The target is a STAS/SEC14 domain-containing protein from Candidatus Lambdaproteobacteria bacterium RIFOXYD2_FULL_50_16, and the sequence used here may be just one domain of it.

Target sequence: MYKLEVHKHEKLVVAEYASSVTMAEVIEVTQKMITHPDYNPSLDGVSDYRNGNILFSVQEITAFADEASKNKIAAGRWCMLVSRPQETALLAIFKEHVKAQHPIELFCTLKAASEYLGKDLSKYLPLD

The binder is a helical miniprotein of 78 residues.

Starting design: NNDIEEILEEAMKEVEKILEDTDDDPEEVPDKLQKILTKFFIKLYKENKGGNEEDIIEIYIQFYEKIWEFAAKMIKKK

This is the structural model for those sequences.
């Protein structure tokens, strides 16, 4: 389950995941983002997994990371919000695999992610 | 196994340093701990690449839970 918003004036993509999160959902969110009329790769972004239980494997996230890097789908400041250890581990693997093309950061608090982006994420995402 | 224990011991030292720093804003502690834990997970992951990644993730989950339990106890003592 997910919600995707592209905020043209804030220059920010917000992807919020909830409940069970499959690779099919992550791919669907990515496809909707890159085809969104207000999207371009220079936008900043946040992917919020704090309430998402990741169901995809190491192999699936690695393959997705390689494809995302190859296609250069994003270049702005991007971060992942994550609060649980399994999800943190899988997203850290993602970070490691994309780091040469698109460095990203992981945070567990909305405050830290907001400071990283220089944008108030509490307008778009639930408080911690 | 010995390499895993050494990595976890190094991580514990860095966690203790953060918790002992009296100038740290308590609201910054969660993300500082996550940064350390992520660094050491990736170290474990890389040193066991080609092995069973699910076992490495399980080790990390158990360690993560111990670190947060330890941090909660240290905060209560203050």
């Amino acid at each position: 389950m997910y919600k995707l918003e592209v905020h043209k004036h804030e220059k920010l993509v917000v992807a919020e995941y909830a409940s069970s999160v499959t690779m099919a959902e992550v791919i669907e969110v990515t496809q909707k983002m890159i085809t969104h009329p207000d999207y371009n790769p220079s936008l900043d972004g946040v992917s919020d997994y704090r309430n998402g239980n990741i169901l995809f494997s190491v192999q699936e996230i690695t393959a997705f990371a390689d494809e995302a890097s190859k296609n250069k789908i994003a270049a702005g400041r991007w971060c992942m919000l994550v609060s649980r250890p399994q999800e943190t581990a899988l997203l850290a693997i993602f970070k490691e695999h994309v780091k040469a093309q698109h460095p990203i950061e992981l945070f567990c608090t909305l405050k830290a992610a907001s400071e990283y982006l220089g944008k108030d994420l509490s307008k778009y995402l639930p408080l911690d | 196994n010995n390499d895993i224990e050494e990595i976890l011991e190094e991580a514990m030292k860095e966690v203790e340093k953060i918790l002992e720093d009296t100038d740290d804003d308590p609201e910054e502690v969660p993300d500082k701990l996550q940064k350390i834990l992520t660094k050491f997970f990736i170290k474990l992951y890389k040193e066991n690449k080609g092995g069973n990644e699910e076992d490495i993730i399980e080790i990390y989950i158990q360690f993560y839970e111990k670190i947060w339990e330890f941090a909660a106890k240290m905060i209560k003592k203050k």

The site centres on a target helix that presents P85, T88, A89, A92 and I93, followed by the polar E96 and H97. On one side lie a strand and loop running from L106 to T109, with K111 just beyond, and on the other lies V58. The binder covers this surface with its second and third helices. No binding has been measured: all structures and outcomes here are computed.

The first candidate carries E27D, and its predicted hold on the target is neither firmer nor looser than that of the starting design. Binder E27, in the second helix, forms a salt bridge with target K111, which the shorter aspartate only grazes. This peripheral charge pair seems to contribute little, and the change is not kept.

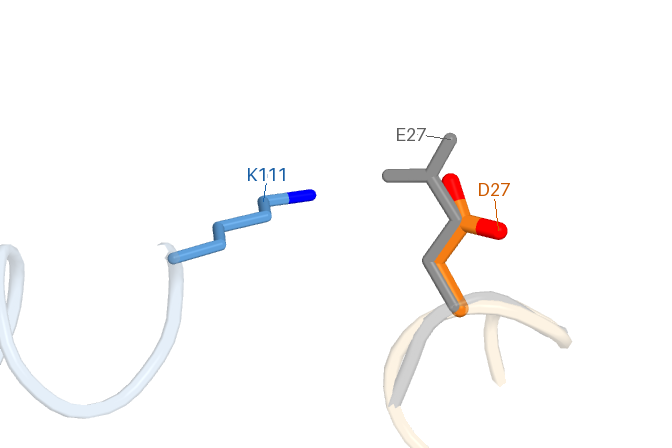
E27D beside target K111, with the old side chain in gray, the new one in orange and target residues in blue. Dashes in these pictures mark polar contacts in a single prediction; only those that persist from model to model count as bonds in the text.

With D31W/Y45L/I61Q in place, the binder is predicted to underperform the starting design by a wide margin. Binder D31 normally hydrogen-bonds to the backbone of target C108 and T109, Y45 lies against I93 and hydrogen-bonds to H97, and I61 covers P85 and Q86. The variant has no reliable docked arrangement, and with three contact points altered together, the loss cannot be assigned to any one.

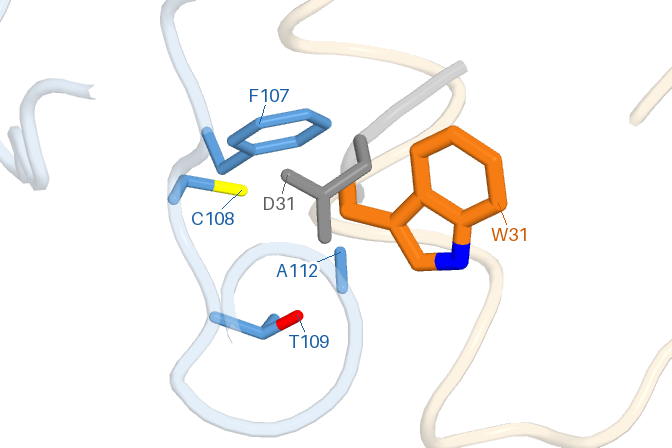
D31W with target F107, C108, T109 and A112.

Of the starting design and the I42W variant, the better predicted binder is the starting design, by far. Binder I42 rests on target A92 and E96. Tryptophan shifts to I93 and E96, while binder Y45 loses its hydrogen bond to H97 and K46 its salt bridge to E96. The indole is probably too bulky to let the helices sit closely.

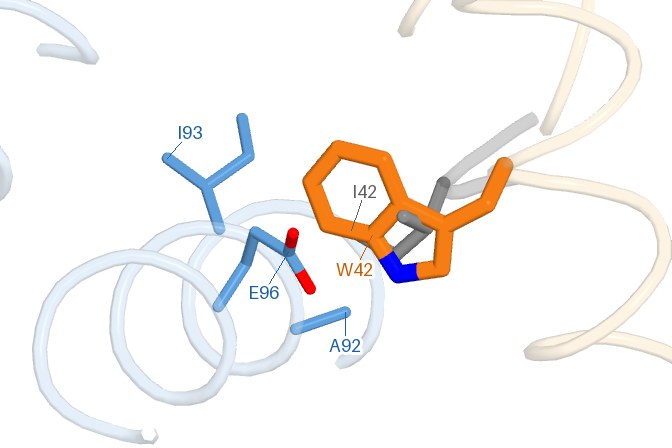
I42W with target A92, I93 and E96.

Benchmarked against the starting design, Q34R ranks lower for predicted binding. The amide of binder Q34 hydrogen-bonds to the backbone of target V82, F107 and C108. Arginine stays against the same strand but bonds to the L106 backbone instead. A long, charged side chain appears to fit poorly in this space.

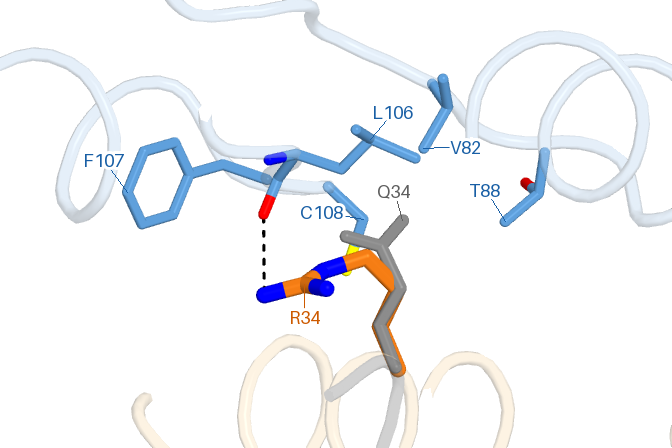
Q34R with target V82, T88 and L106 to C108.

Next, K49Y/E53F/Y60S lowers predicted binding. Binder K49, in a loop, only brushes target H97, and tyrosine finds no lasting contact. In the third helix, phenylalanine at 53 sits more loosely on target V58 than glutamate did, and serine at 60 gives up the ring's contact with P85 and A89. Losing that ring is a plausible cause, though the changes are not separated.

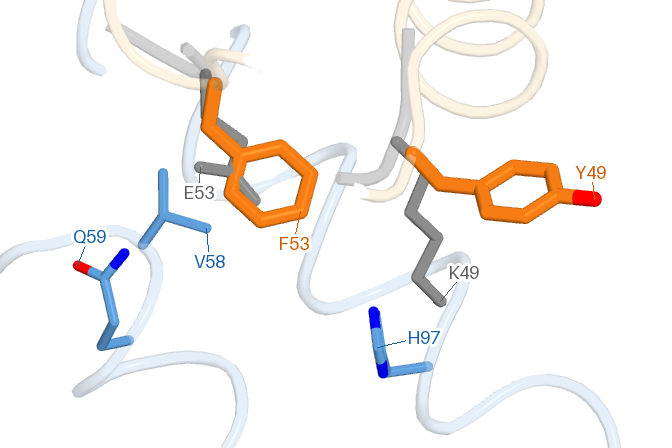
E53F and K49Y with target V58, Q59 and H97.

Q34N/E53Q/E54H brings essentially no change in predicted binding. Asparagine at binder position 34 loses the glutamine's backbone hydrogen bonds, Q53 still rests on target V58, and H54 lacks even the glutamate's light touch there. Meanwhile binder T38 settles on target A92, and I57 on L90. Either these gains compensate or the lost bonds matter little. The starting design remains the reference.

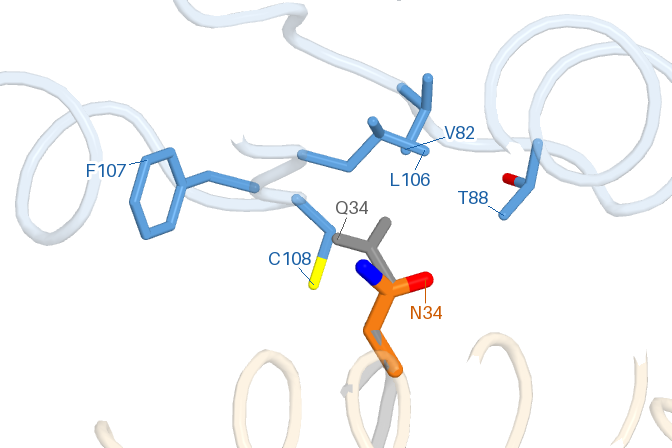
Q34N with target V82, T88 and L106 to C108.

Judged against the starting design, the V29K variant is expected to hold the target about as firmly. Neither valine nor lysine at this second-helix position stays in contact with the target. Binder Q34 loses its bond to the target V82 backbone without evident cost, and the change is left behind.

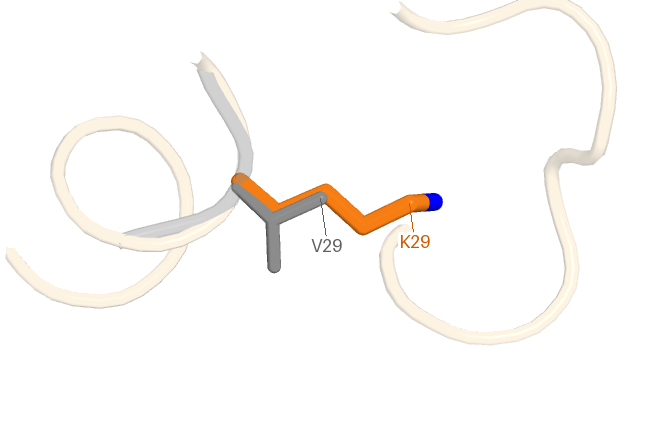
V29K, with no target residue near enough to be drawn.

With T38I in place, the binder outperforms the starting design in the prediction. Binder T38 scarcely reaches target T88, A92 and L106, whereas isoleucine fits against all of them. Exchanging a hydroxyl for a larger hydrocarbon group probably fills a hydrophobic gap between the target's helix and strand. Binder I57 also gains contact with target Q86 and L90, and Y60 with T88, although Q34 loses its bond to the F107 backbone. This becomes the best design so far, and I38 is carried forward.

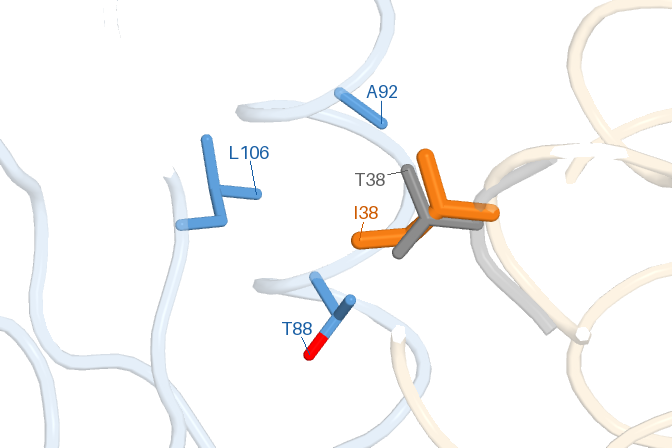
T38I with target T88, A92 and L106.

Between Y60F and the best design so far, neither is the better predicted binder. Phenylalanine covers target P85, T88 and A89 just as tyrosine does, suggesting that the ring does the work and the hydroxyl is dispensable. Tyrosine stays for the next comparison.

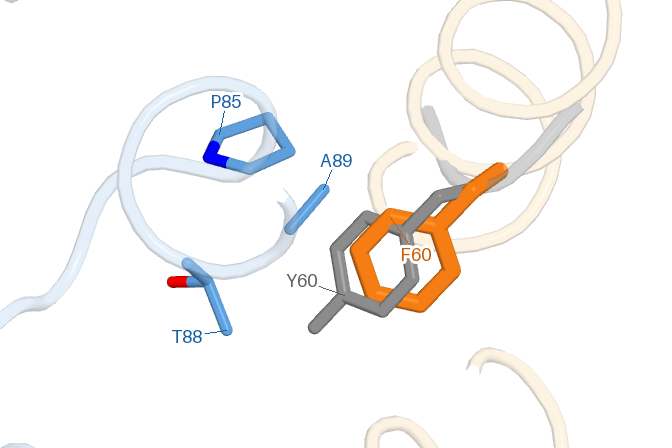
Y60F with target P85, T88 and A89.

Against the same design, P30L/Y45R/I57L ranks far lower for predicted binding. Binder position 30 makes only glancing contact as either residue. Arginine at 45 keeps target I93 but loses the hydrogen bond to H97, and leucine at 57 withdraws from V58, Q86 and L90, hardly reaching A89. Binder E27 also loses its salt bridge to target K111 and comes near the like-charged D128. The damage is widespread and cannot be traced to one change.

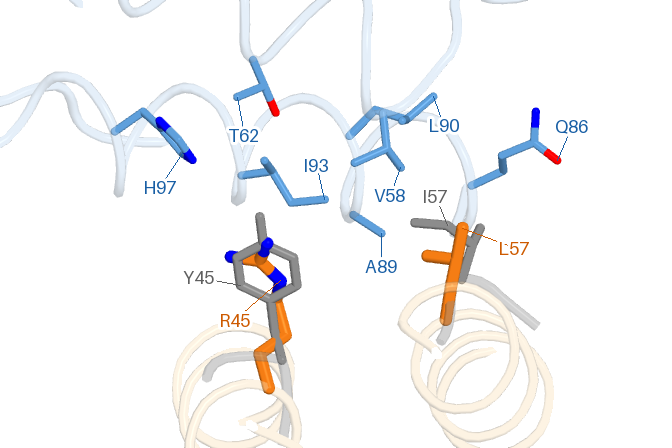
I57L and Y45R with target V58, Q86, A89, L90, I93 and H97.

The combination E27D/N52S/Y60F raises predicted binding. Binder D27 gives up the salt bridge to target K111, loop position 52 has no stable target contact as asparagine or serine, and F60 preserves the tyrosine's contacts. Binder I57 even loses target Q86 and L90, so the contacts do not explain the gain. E27D and Y60F were each neutral alone, but N52S is never tested alone and cannot be given the credit. All three join I38 in the best design so far.

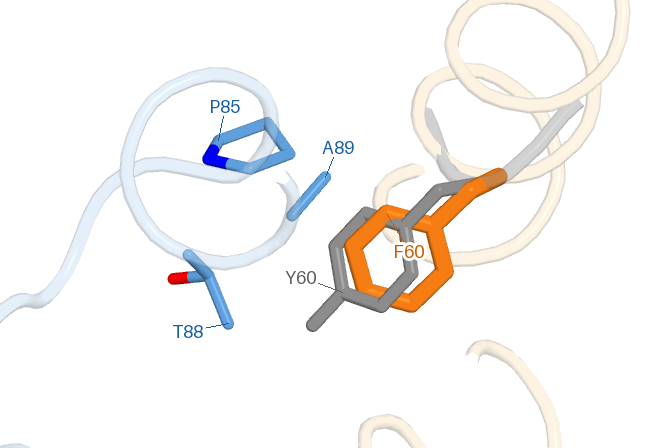
Y60F, from E27D/N52S/Y60F, with target P85, T88 and A89.

F60L gives a worse predicted binder. Phenylalanine spans target P85, T88 and A89, while leucine retains only A89, and neighbouring binder I61 loses Q86. Hydrophobicity alone seems insufficient here. A broad aromatic face suits a shallow surface made of proline and small side chains.

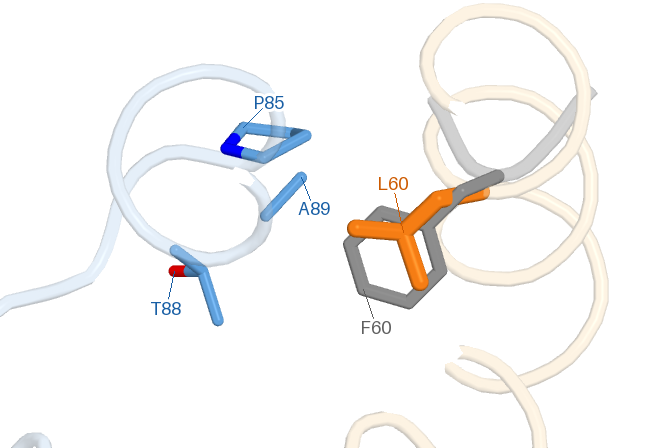
F60L with target P85, T88 and A89.

The predicted hold of the D31E variant is neither firmer nor looser than that of the best design so far. Glutamate reproduces the aspartate's hydrogen bonds to target C108 and T109 and its contact with F107 and A112. A carboxylate is a good acceptor for a loop's backbone NH groups, and either length apparently delivers it. D31 is retained.

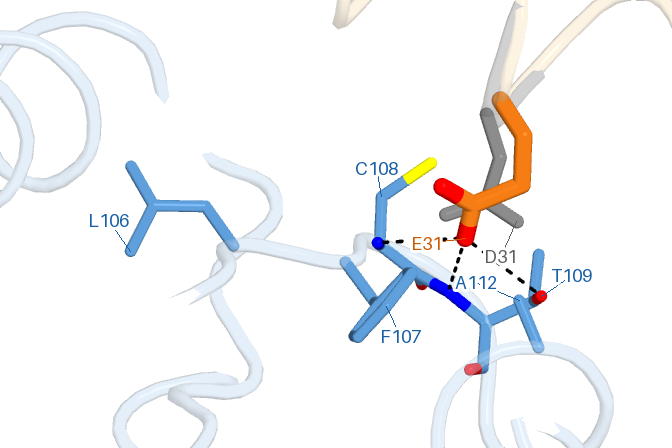
D31E with target L106 to T109 and A112.

With Q34S in place, the binder is predicted to match the best design so far. Serine abandons the hydrogen bonds to the backbone of target V82 and C108 and only skims C108. Isolated in this way, those bonds appear to offer little net benefit, perhaps because water can satisfy the same groups. Q34 stays.

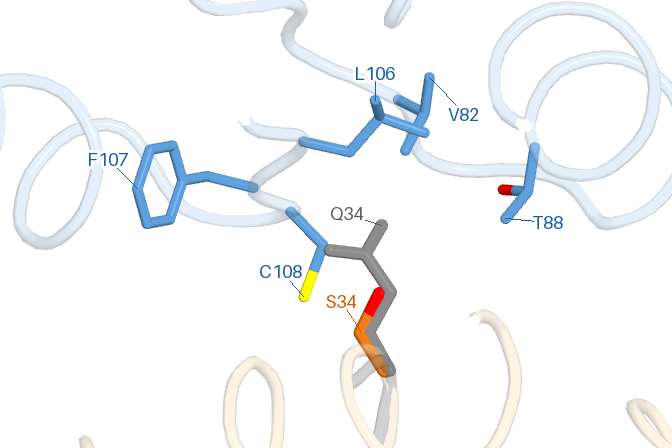
Q34S with target V82, T88 and L106 to C108.

Comparing I42V/K46Y/I57F with the best design so far, the prediction favors neither. Valine at 42 loses target A92, and tyrosine at 46 replaces the salt bridge to E96 with nonbonded contact while removing a like charge near K99. Phenylalanine at 57 extends from A89 to V58, L90 and I93, but binder Y45 loses its bond to H97 and F60 loses T88. Gains and losses may cancel, and none of these changes is kept.

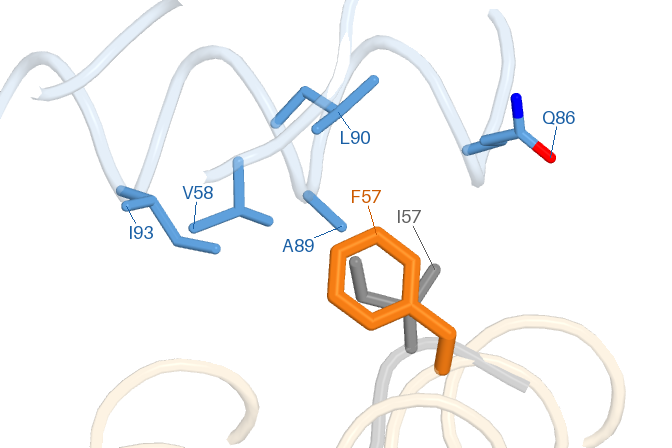
I57F with target V58, Q86, A89, L90 and I93.

Benchmarked against the best design so far, D27G/F41Y/F60L ranks much lower for predicted binding. Glycine removes a faint contact with target K111, and L60 again reaches only A89. Binder F41, in the second helix, lies on target A89, A92 and I93, whereas tyrosine shifts to T88 and A89, possibly because its hydroxyl is ill suited to that nonpolar patch. F60L is already unfavorable alone, and the shares of the other changes are unresolved.

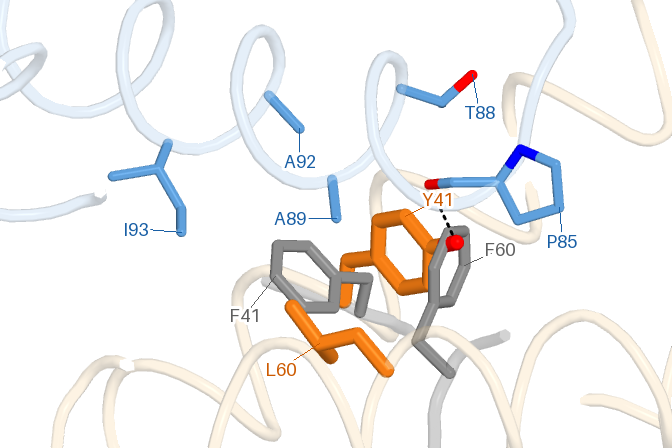
F41Y and F60L with target P85, T88, A89, A92 and I93.

Here D31L/Y45S/I57F sharply lowers predicted binding. No dependable bound structure emerges, so the new contacts cannot be read. Leucine cannot make D31's hydrogen bonds to the target loop, and serine lacks the ring that Y45 lays on target I93. Since I57F appeared in a neutral combination, suspicion falls on positions 31 and 45, though neither is isolated.

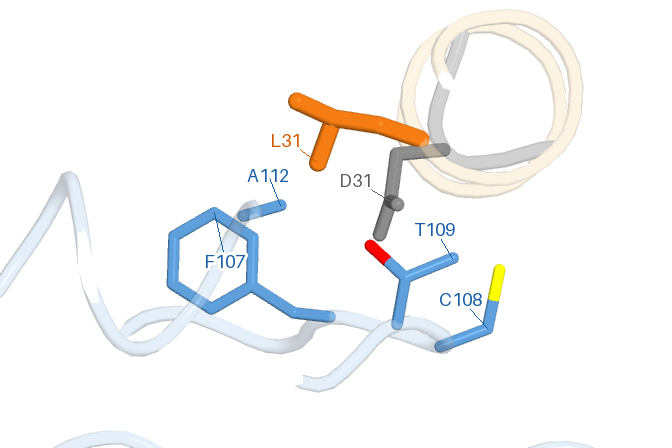
D31L, with the variant laid onto the earlier design's pose, beside target F107, C108, T109 and A112.

Q34R, now made in the design carrying I38, yields a far worse predicted binder. Arginine touches target V82 and C108 but makes none of the glutamine's backbone hydrogen bonds. Serine loses those bonds without penalty, so the likelier problem is accommodating arginine's bulk and charge.

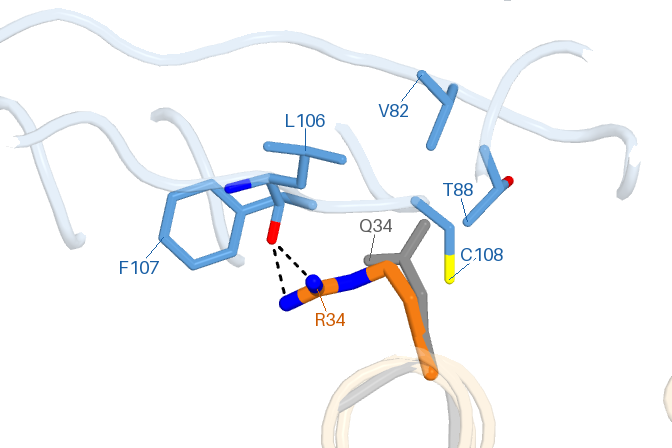
Q34R in the design carrying I38, with target V82, T88 and L106 to C108.

Judged against the best design so far, the F41T variant has a much looser predicted hold. Threonine keeps none of the phenylalanine's contact with target A89, A92 and I93. Binder Q34, I38 and I57 pick up contacts nearby, but these evidently cannot replace a ring at the centre of the interface.

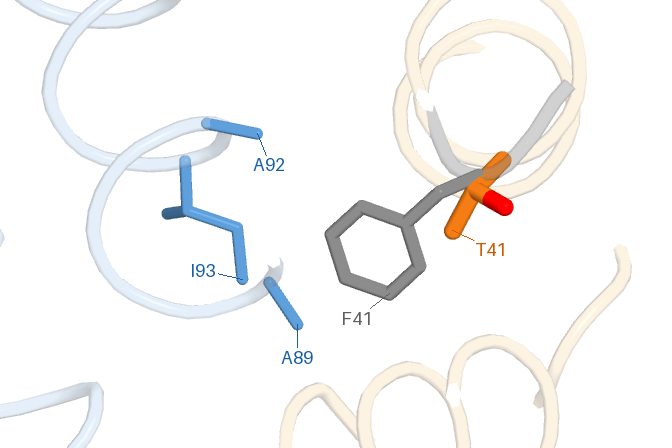
F41T with target A89, A92 and I93.

The best design overall carries E27D/T38I/N52S/Y60F. It is predicted to bind better than the starting design, and its interface is modelled with confidence. In that model, binder D25 supplies a salt bridge to target K111.

Final design: NNDIEEILEEAMKEVEKILEDTDDDPDEVPDKLQKILIKFFIKLYKENKGGSEEDIIEIFIQFYEKIWEFAAKMIKKK

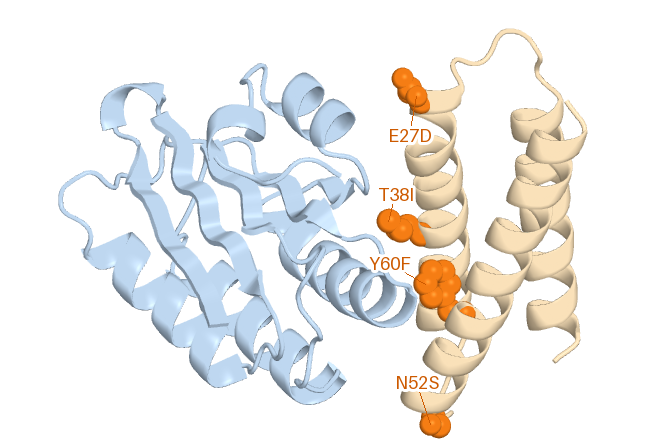
The final complex, with the target in pale blue, the binder in pale orange and side chains that differ from the start as orange spheres.

The predictions favor a binder that covers this target's exposed helix with closely fitted nonpolar side chains. Binder position 41 wants phenylalanine over target A89, A92 and I93. Position 60 wants an aromatic ring, phenylalanine or tyrosine, over P85, T88 and A89, and position 38 does better with isoleucine than threonine between T88 and L106. A modest aliphatic residue suits position 42, while I57 and I61 complete the cover along the third helix.

At the two flanks, the predictions support keeping a carboxylate at binder position 31 against target C108 and T109, and tyrosine at 45 against I93 and H97, although the evidence against removing them comes only from combined changes. Position 34 accepts glutamine or a smaller neutral polar residue, and the salt bridge from position 27 appears optional. The choices to avoid are arginine at 34, tryptophan at 42, and smaller, nonaromatic replacements for the rings at 41 and 60.